The target, a protein adenylyltransferase or one domain of it: MHPLICEKISEIARVARRRRVRRLGIFGSATSDRFDPAASDIDFVVEFEPMTPAEHAEAYFGLAEDLARLFCRKIDLVERSAIRNPIFRESVEGTCKDVYAVA

The starting antibody Fv: VH: QVQLVQSGAEVKKPGASVKVSCKASGYTFTIYYINWMRQAPGQGLEWMGWIYAELDLITYADKFQGRVTFTLDTSISTAYMELSRLRSDDTAVYYCARQGSFEDPTPTTFDIWGQGTLVTVSS VL: DVVMTQSPLSLPVTLGQPASISCRSSQSLVLIDGDNDLHWYLQKPGQSPQLLIYLASNRFSGVPDRFSGSGSGTDFTLKISRVEAEDVGVYYCMQNKNDRATFGQGTKLEIK

Backbone model:
Amino acid sequence: MHPLICEKISEIARVARRRRVRRLGIFGSATSDRFDPAASDIDFVVEFEPMTPAEHAEAYFGLAEDLARLFCRKIDLVERSAIRNPIFRESVEGTCKDVYAVA
Amino acid sequence: QVQLVQSGAEVKKPGASVKVSCKASGYTFTIYYINWMRQAPGQGLEWMGWIYAELDLITYADKFQGRVTFTLDTSISTAYMELSRLRSDDTAVYYCARQGSFEDPTPTTFDIWGQGTLVTVSS
Amino acid sequence: DVVMTQSPLSLPVTLGQPASISCRSSQSLVLIDGDNDLHWYLQKPGQSPQLLIYLASNRFSGVPDRFSGSGSGTDFTLKISRVEAEDVGVYYCMQNKNDRATFGQGTKLEIK
Repeated sequence: MHPLICEKISEIARVARRRRVRRLGIFGSATSDRFDPAASDIDFVVEFEPMTPAEHAEAYFGLAEDLARLFCRKIDLVERSAIRNPIFRESVEGTCKDVYAVA
Repeated sequence: QVQLVQSGAEVKKPGASVKVSCKASGYTFTIYYINWMRQAPGQGLEWMGWIYAELDLITYADKFQGRVTFTLDTSISTAYMELSRLRSDDTAVYYCARQGSFEDPTPTTFDIWGQGTLVTVSS
Repeated sequence: DVVMTQSPLSLPVTLGQPASISCRSSQSLVLIDGDNDLHWYLQKPGQSPQLLIYLASNRFSGVPDRFSGSGSGTDFTLKISRVEAEDVGVYYCMQNKNDRATFGQGTKLEIK
């Protein structure tokens, strides 16, 4: 995991808890030695606590905005339960590394 | 009941290495960071870095990069700090402290400290 | 590195009188959620540091209410409303934004 992400683990935890995240991971290039800290996007995969549709929408967009501000760059936020493409699901699961999880 | 207990004082010669242990009890060891600090006699606190078992992460302060190594033995809830190529100005009390993480309501703070380990480096 | 600057470095105080310690950071300590990542510790003579105040203004469990913290951004203050003998020691401010902690130089509080 790149130092850029390691420096933000505590702040990720604060944001994730406030947004009622159950589990948050990074995947794709952010988990590889090809990550360019100056240019690369960061891909996140998220699972939320159970909530109403209105609460869920607020949590999703709020988390995406918080992470983009935290890393000062474009981020992609993918909900694990919404992944429908099996090839993409395998890619996410094969590269995923947790940065936050509620026990 | 929550506590960190460190290994005893050490006397070393310049060029040697020292390994200080920090044993945790009374809490779930793997979900808290262990930070290491030192304090030279009559001086302030200096952060050396941390190790975090839950995510398998380590960070060293720039000043100590290349000389310090942090390790864990999670089976006995113990963290270790090893400082190599010791110099006389490494004489200090070394502290471990836990830092809250995902489930801790007192976030990025060091709420429990070990008792300190005096390391003396002299010829 | 974030530089933390405390003043004064030596603080002789008459028992029962107030005390105030300033801490200034070289960068803003405001986290993305609005909290300030600034904490205060007391190291009593011969002891390990102990947490007093976290996130600028919250007293840690068991800390007497004569201790209070305030400030935001880069300027922070620790106040003791009435100094007691047990308050003697060295006070440190610490920031841990980006999980790379730095401490102020320390303020030694002594009874006159």

The site centred on a helix running from Cys6 to Arg18, joined by Met1, the helical residues Asp66, Arg69 and Leu70, and a strand and tail from Lys97 to Ala103. Target residues carry no prefix, while H: and L: mark the antibody's heavy and light chains, each numbered sequentially. All structures, and all verdicts on whether a mutation helped or hurt binding, were computed rather than measured.

The first variant combined H:E54Q and L:D99N. H:Glu54 had no lasting contact, while L:Asp99 in CDR-L3 hydrogen-bonded to Ser10. Against the starting design, the variant won on predicted affinity and became the current lead. H:Gln54 bonded to the Ala101 backbone, and L:Asn99 kept a bond to Ser10 while reaching Glu7 and the Cys6 backbone. Shedding a negative charge beside Glu7 may have helped, though either mutation could be responsible.

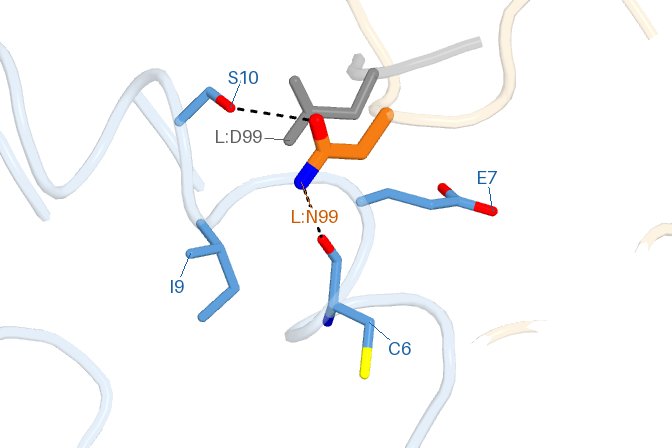
L:D99N near Cys6, Glu7 and Ser10, with the old side chain gray, the new one orange and target residues blue. In every panel, a dashed line is a polar contact in that particular model; the discussion ignores those that don't recur across predictions.

Next came H:Q54V and L:I32E. H:Gln54 held the Ala101 backbone, and L:Ile32 in CDR-L1 lay against Val15, Asp66, Arg69 and Leu70. The pair left the modelled grip much looser. H:Val54 lost the hydrogen bond. L:Glu32 formed salt bridges with Arg18 and Arg69, but left Val15 and sat near the like-charged Asp66, which may have offset those gains.

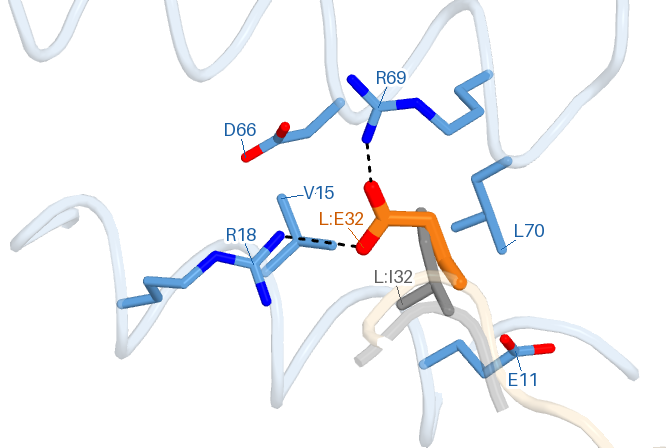
L:I32E among Val15, Arg18, Asp66, Arg69 and Leu70.

H:F102L and H:P105Q both altered CDR-H3. H:Phe102 rested on Tyr100, Val102 and Ala103, while H:Pro105 had no regular partner. With these mutations, predicted affinity rose, and both were kept. H:Leu102 settled onto the helix at Ala13, Arg14 and Arg17, where leucine probably suited the arginines' nonpolar stems. H:Gln105 stayed clear of the target, though losing proline could have let the loop adjust.

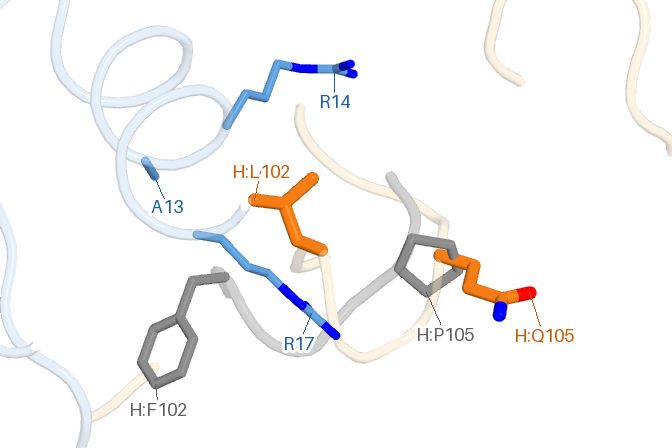
H:F102L and H:P105Q with Ala13, Arg14 and Arg17, the old binder laid onto the new pose.

H:L55R and H:T59W changed CDR-H2, where H:Leu55 covered Asp98, Val99 and Tyr100 and H:Thr59 grazed Cys6. The computed outcome was strongly negative for binding. H:Trp59 met Cys6 and Glu7, but H:Arg55 gave up Val99 and H:Leu57 left Ile9. Added charge or bulk likely disturbed this largely hydrophobic patch.

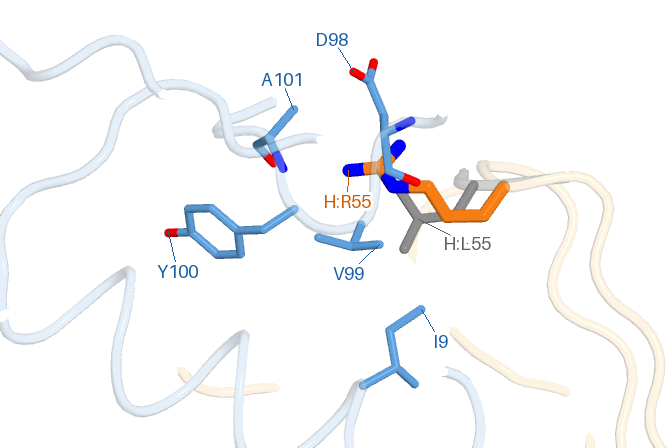
H:L55R beside Ile9, Asp98, Val99 and Tyr100.

H:L102Y and L:I32V replaced the leucine on the helix and the isoleucine spanning Glu11, Val15, Asp66, Arg69 and Leu70. Against the current lead, this variant lost on predicted affinity. H:Tyr102 turned to Tyr100, as phenylalanine had, and the shorter L:Val32 no longer reached Val15 or Asp66. Both seemed to cover the helix less well.

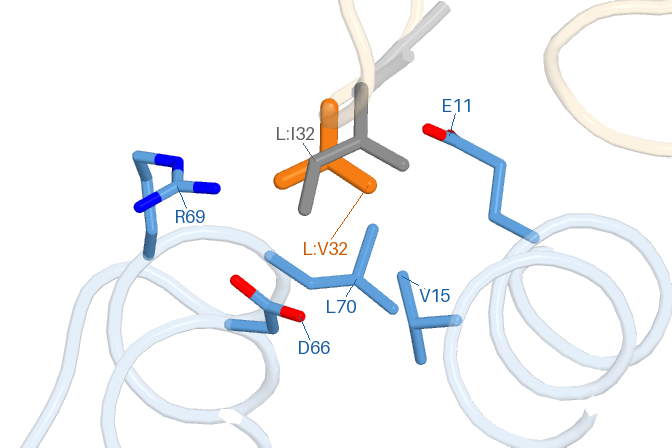
L:I32V with Glu11, Val15, Asp66, Arg69 and Leu70.

H:E103Y was paired with L:R100H. H:Glu103 only brushed Arg17, while L:Arg100 leaned on Glu7. The mutations left the predicted hold far looser. H:Tyr103 gained a hydrogen bond to the Ala103 backbone, but both L:His100 and L:Asn99 were out of contact with Glu7. Each mutation removed a charge near an opposite one on the target, a plausible cost.

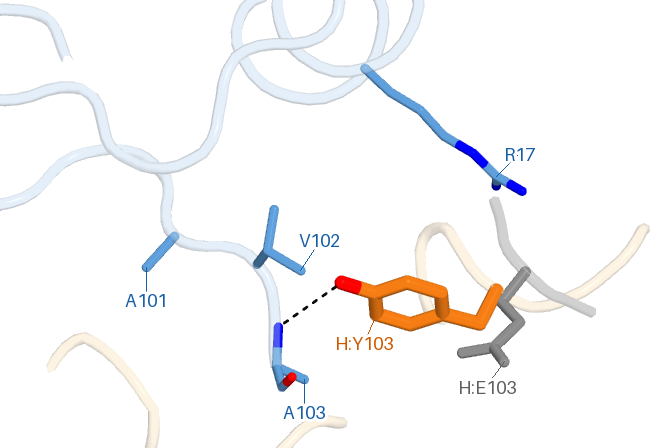
H:E103Y near Arg17, Val102 and Ala103.

Another variant carried H:L102D and L:K97T. H:Leu102 lay across Ala13, Arg14 and Arg17, and L:Lys97 skimmed Glu7 and Glu11. With the pair introduced, modelled affinity fell. H:Asp102 made salt bridges with both arginines but lost Ala13, while L:Thr97 stayed peripheral. Charge pairing apparently could not replace the leucine's nonpolar fit.

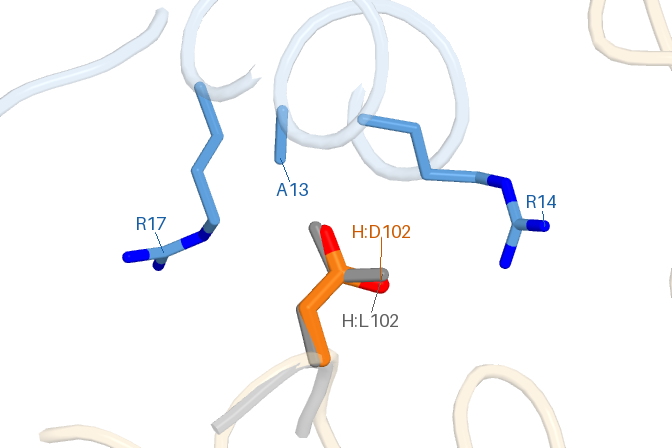
H:L102D with Ala13, Arg14 and Arg17.

H:L102D was also tried with L:L31K, replacing both the leucine over Ala13 and one touching Glu11 and Arg14. The computed result was sharply negative for binding. H:Asp102 engaged only Arg17, and L:Lys31 only Glu11. Stripping both leucines from Arg14, and placing a positive lysine near it, may explain the size of the drop.

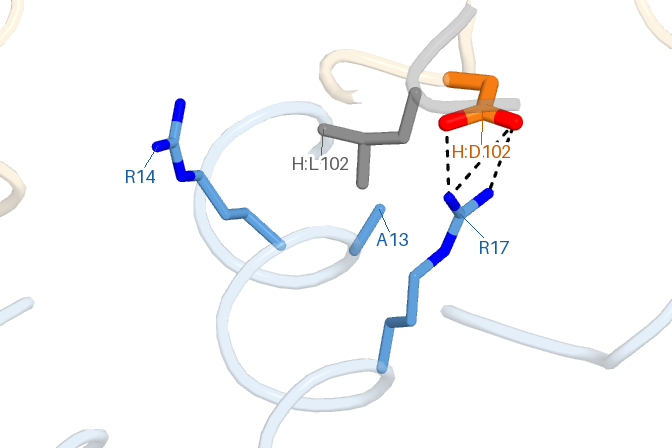
H:L102D in this variant, beside Ala13, Arg14 and Arg17.

H:I31W and L:D33Q followed. H:Ile31 just reached Ala103, while L:Asp33 formed a salt bridge with Arg14. The variant lost heavily to the current lead on predicted affinity. H:Trp31 rested on Ala103, and H:Leu55 slipped off Tyr100. L:Gln33 still touched Arg14 but could not pair with its charge, a likely contributor.

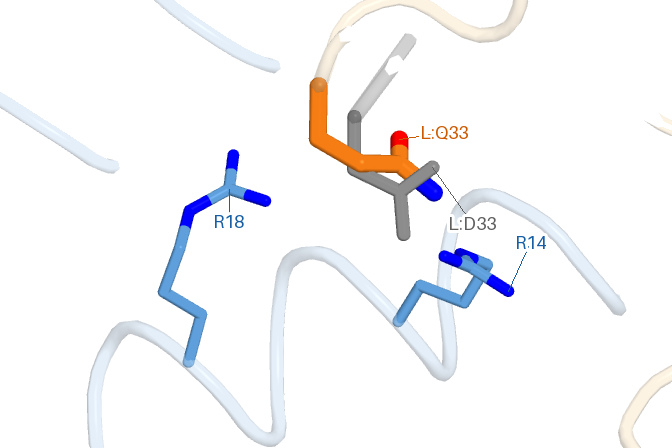
L:D33Q near Arg14 and Arg18.

H:A53P came with L:N99Y. H:Ala53 made no consistent contact, whereas L:Asn99 bonded to Ser10 and the Cys6 backbone. These mutations left the expected hold much weaker. The antibody could not be placed reliably on the target, so no contacts explain the loss. Proline might have strained CDR-H2, or tyrosine crowded the helix.

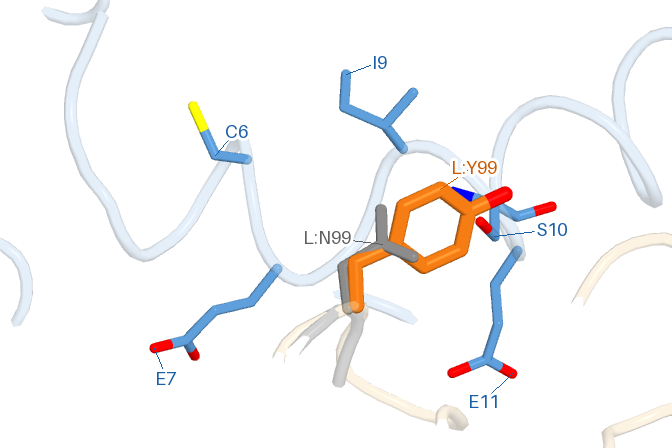
L:N99Y near Cys6, Glu7 and Ser10, with the variant laid onto the earlier design's pose.

L:N99Y, again replacing the asparagine bonded to Ser10, was then joined by L:L55E, at a leucine on the fringe of Arg14. Predicted affinity fell steeply. L:Glu55 found no stable partner. L:Tyr99 pressed against Ile9 and Ser10 without the asparagine's hydrogen bonds, and CDR-L1 lost contacts with Glu11, suggesting that the ring displaced the light chain.

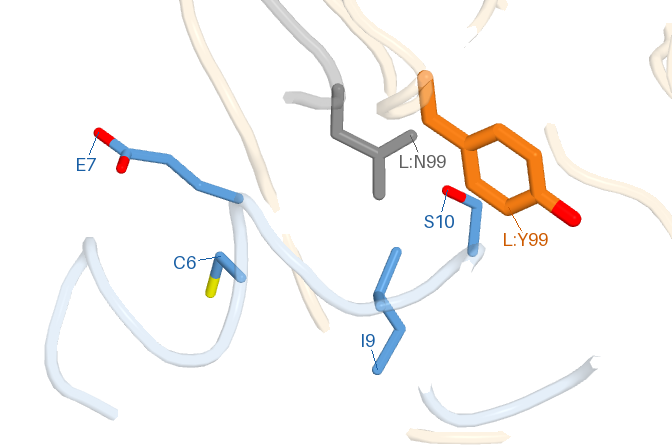
L:N99Y with Cys6, Glu7, Ile9 and Ser10.

H:L57W and L:I32D changed a leucine touching Met1 and Ile9 and the isoleucine against Val15 and Leu70. The computed effect on binding was strongly negative. No trustworthy pose emerged to show why, although an acid at L:32 had also featured in an earlier large loss.

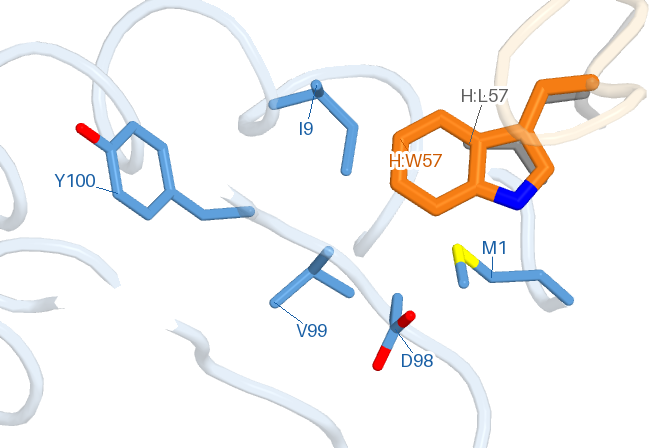
H:L57W near Met1, Ile9 and Val99, with the variant laid onto the earlier design's pose.

H:Y33M and L:K97A altered marginal contacts, H:Tyr33 with Ile9 and Ser10, and L:Lys97 with Glu7 and Glu11. This variant won on predicted affinity and became the current lead. H:Met33 and H:Trp50 both closed onto Ile9, H:Gln99 bonded to Ser10, and H:Glu103 paired with Arg17, while L:Ala97 remained at the edge. Flexible methionine probably fitted Ile9 better than the ring had, but the two mutations were not tested separately.

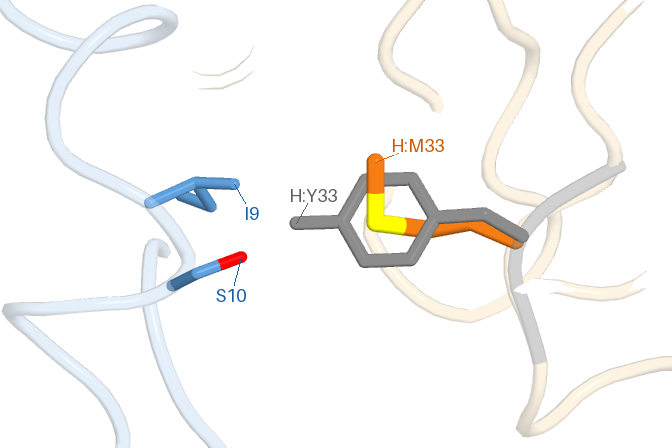
H:Y33M beside Ile9 and Ser10.

H:M33D and L:L55D put aspartates in place of the methionine on Ile9 and the leucine grazing Arg14. They left the modelled grip looser. H:Asp33 lost Ile9, and L:Asp55 formed no salt bridge with Arg14. A short, charged side chain was presumably a poor partner for Ile9.

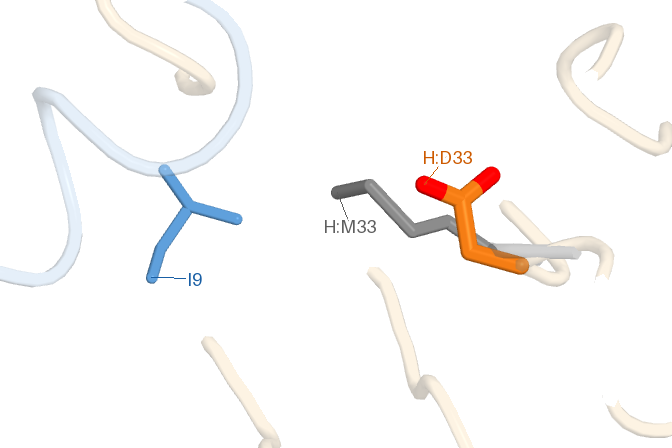
H:M33D beside Ile9.

H:L102H and L:L31Y exchanged both leucines on Arg14 for rings. With them introduced, predicted affinity fell sharply. H:His102 kept only Arg17, and although L:Tyr31 retained Glu11 and Arg14, neighbouring L:Ile32 lost Val15. Like the other rings tried at H:102, histidine seemed unable to settle against Ala13.

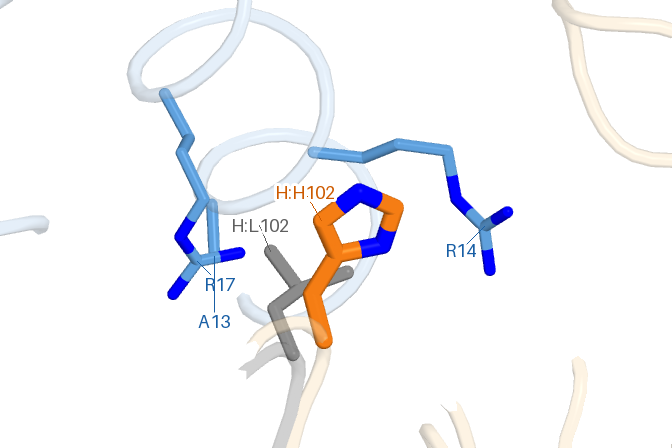
H:L102H with Ala13, Arg14 and Arg17.

H:L57I was combined with L:N99Y. H:Leu57 touched Met1 and Ile9, and L:Asn99 now bonded to Ser10 and the Ile9 backbone. The computed outcome was heavily negative for binding. The pose was too uncertain to interpret, but tyrosine at L:99 had now accompanied large losses with three different partners, making it the likely cause.

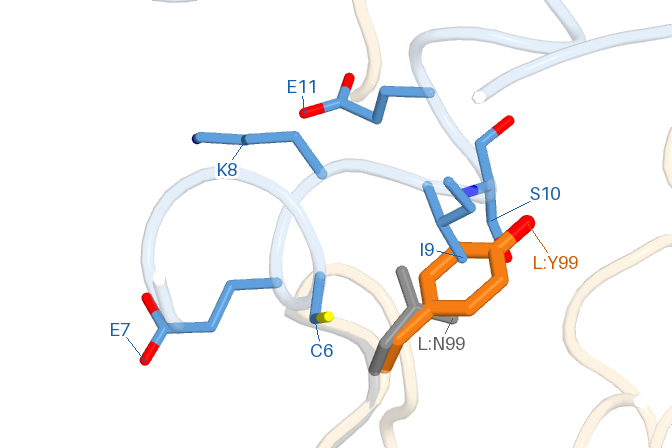
L:N99Y near Glu7, Ile9 and Ser10, with the variant laid onto the earlier design's pose.

The best design overall carried H:Y33M, H:E54Q, H:F102L, H:P105Q, L:K97A and L:D99N. It was predicted to bind far better than the start, with a confidently modelled interface.

Its sequence: VH: QVQLVQSGAEVKKPGASVKVSCKASGYTFTIYMINWMRQAPGQGLEWMGWIYAQLDLITYADKFQGRVTFTLDTSISTAYMELSRLRSDDTAVYYCARQGSLEDQTPTTFDIWGQGTLVTVSS VL: DVVMTQSPLSLPVTLGQPASISCRSSQSLVLIDGDNDLHWYLQKPGQSPQLLIYLASNRFSGVPDRFSGSGSGTDFTLKISRVEAEDVGVYYCMQNANNRATFGQGTKLEIK

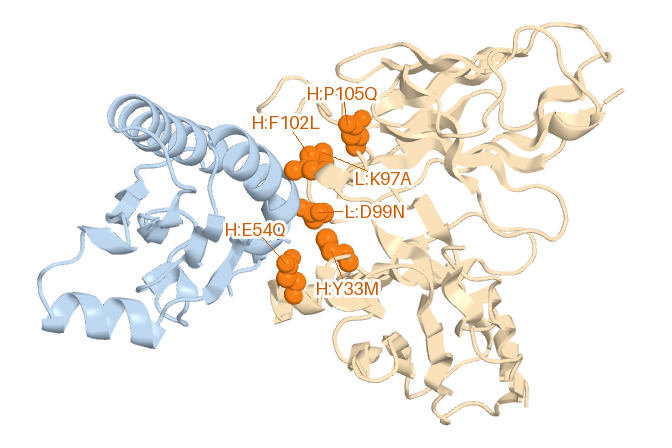
The final complex, with the target pale blue, the antibody pale orange and the mutated side chains as orange spheres.

Because mutations came in pairs, the preferences at single positions are inferences. The predictions favored aliphatic side chains at several spots: leucine at H:102 over Ala13, Arg14 and Arg17, isoleucine at L:32 against Val15 and Leu70, and methionine at H:33 with leucines at H:55 and H:57 around Ile9 and the strand. They also favored a small, neutral hydrogen-bonding residue, asparagine, at L:99 beside Ser10. Arg14 appeared best served by nonpolar cover from H:Leu102 and L:Leu31 together with salt bridges from L:Asp33 and L:Asp35.

The predictions argued against tyrosine at L:99, rings at H:102, neutralizing L:Asp33, and putting charges in place of the hydrophobic contacts, even where a new salt bridge could form.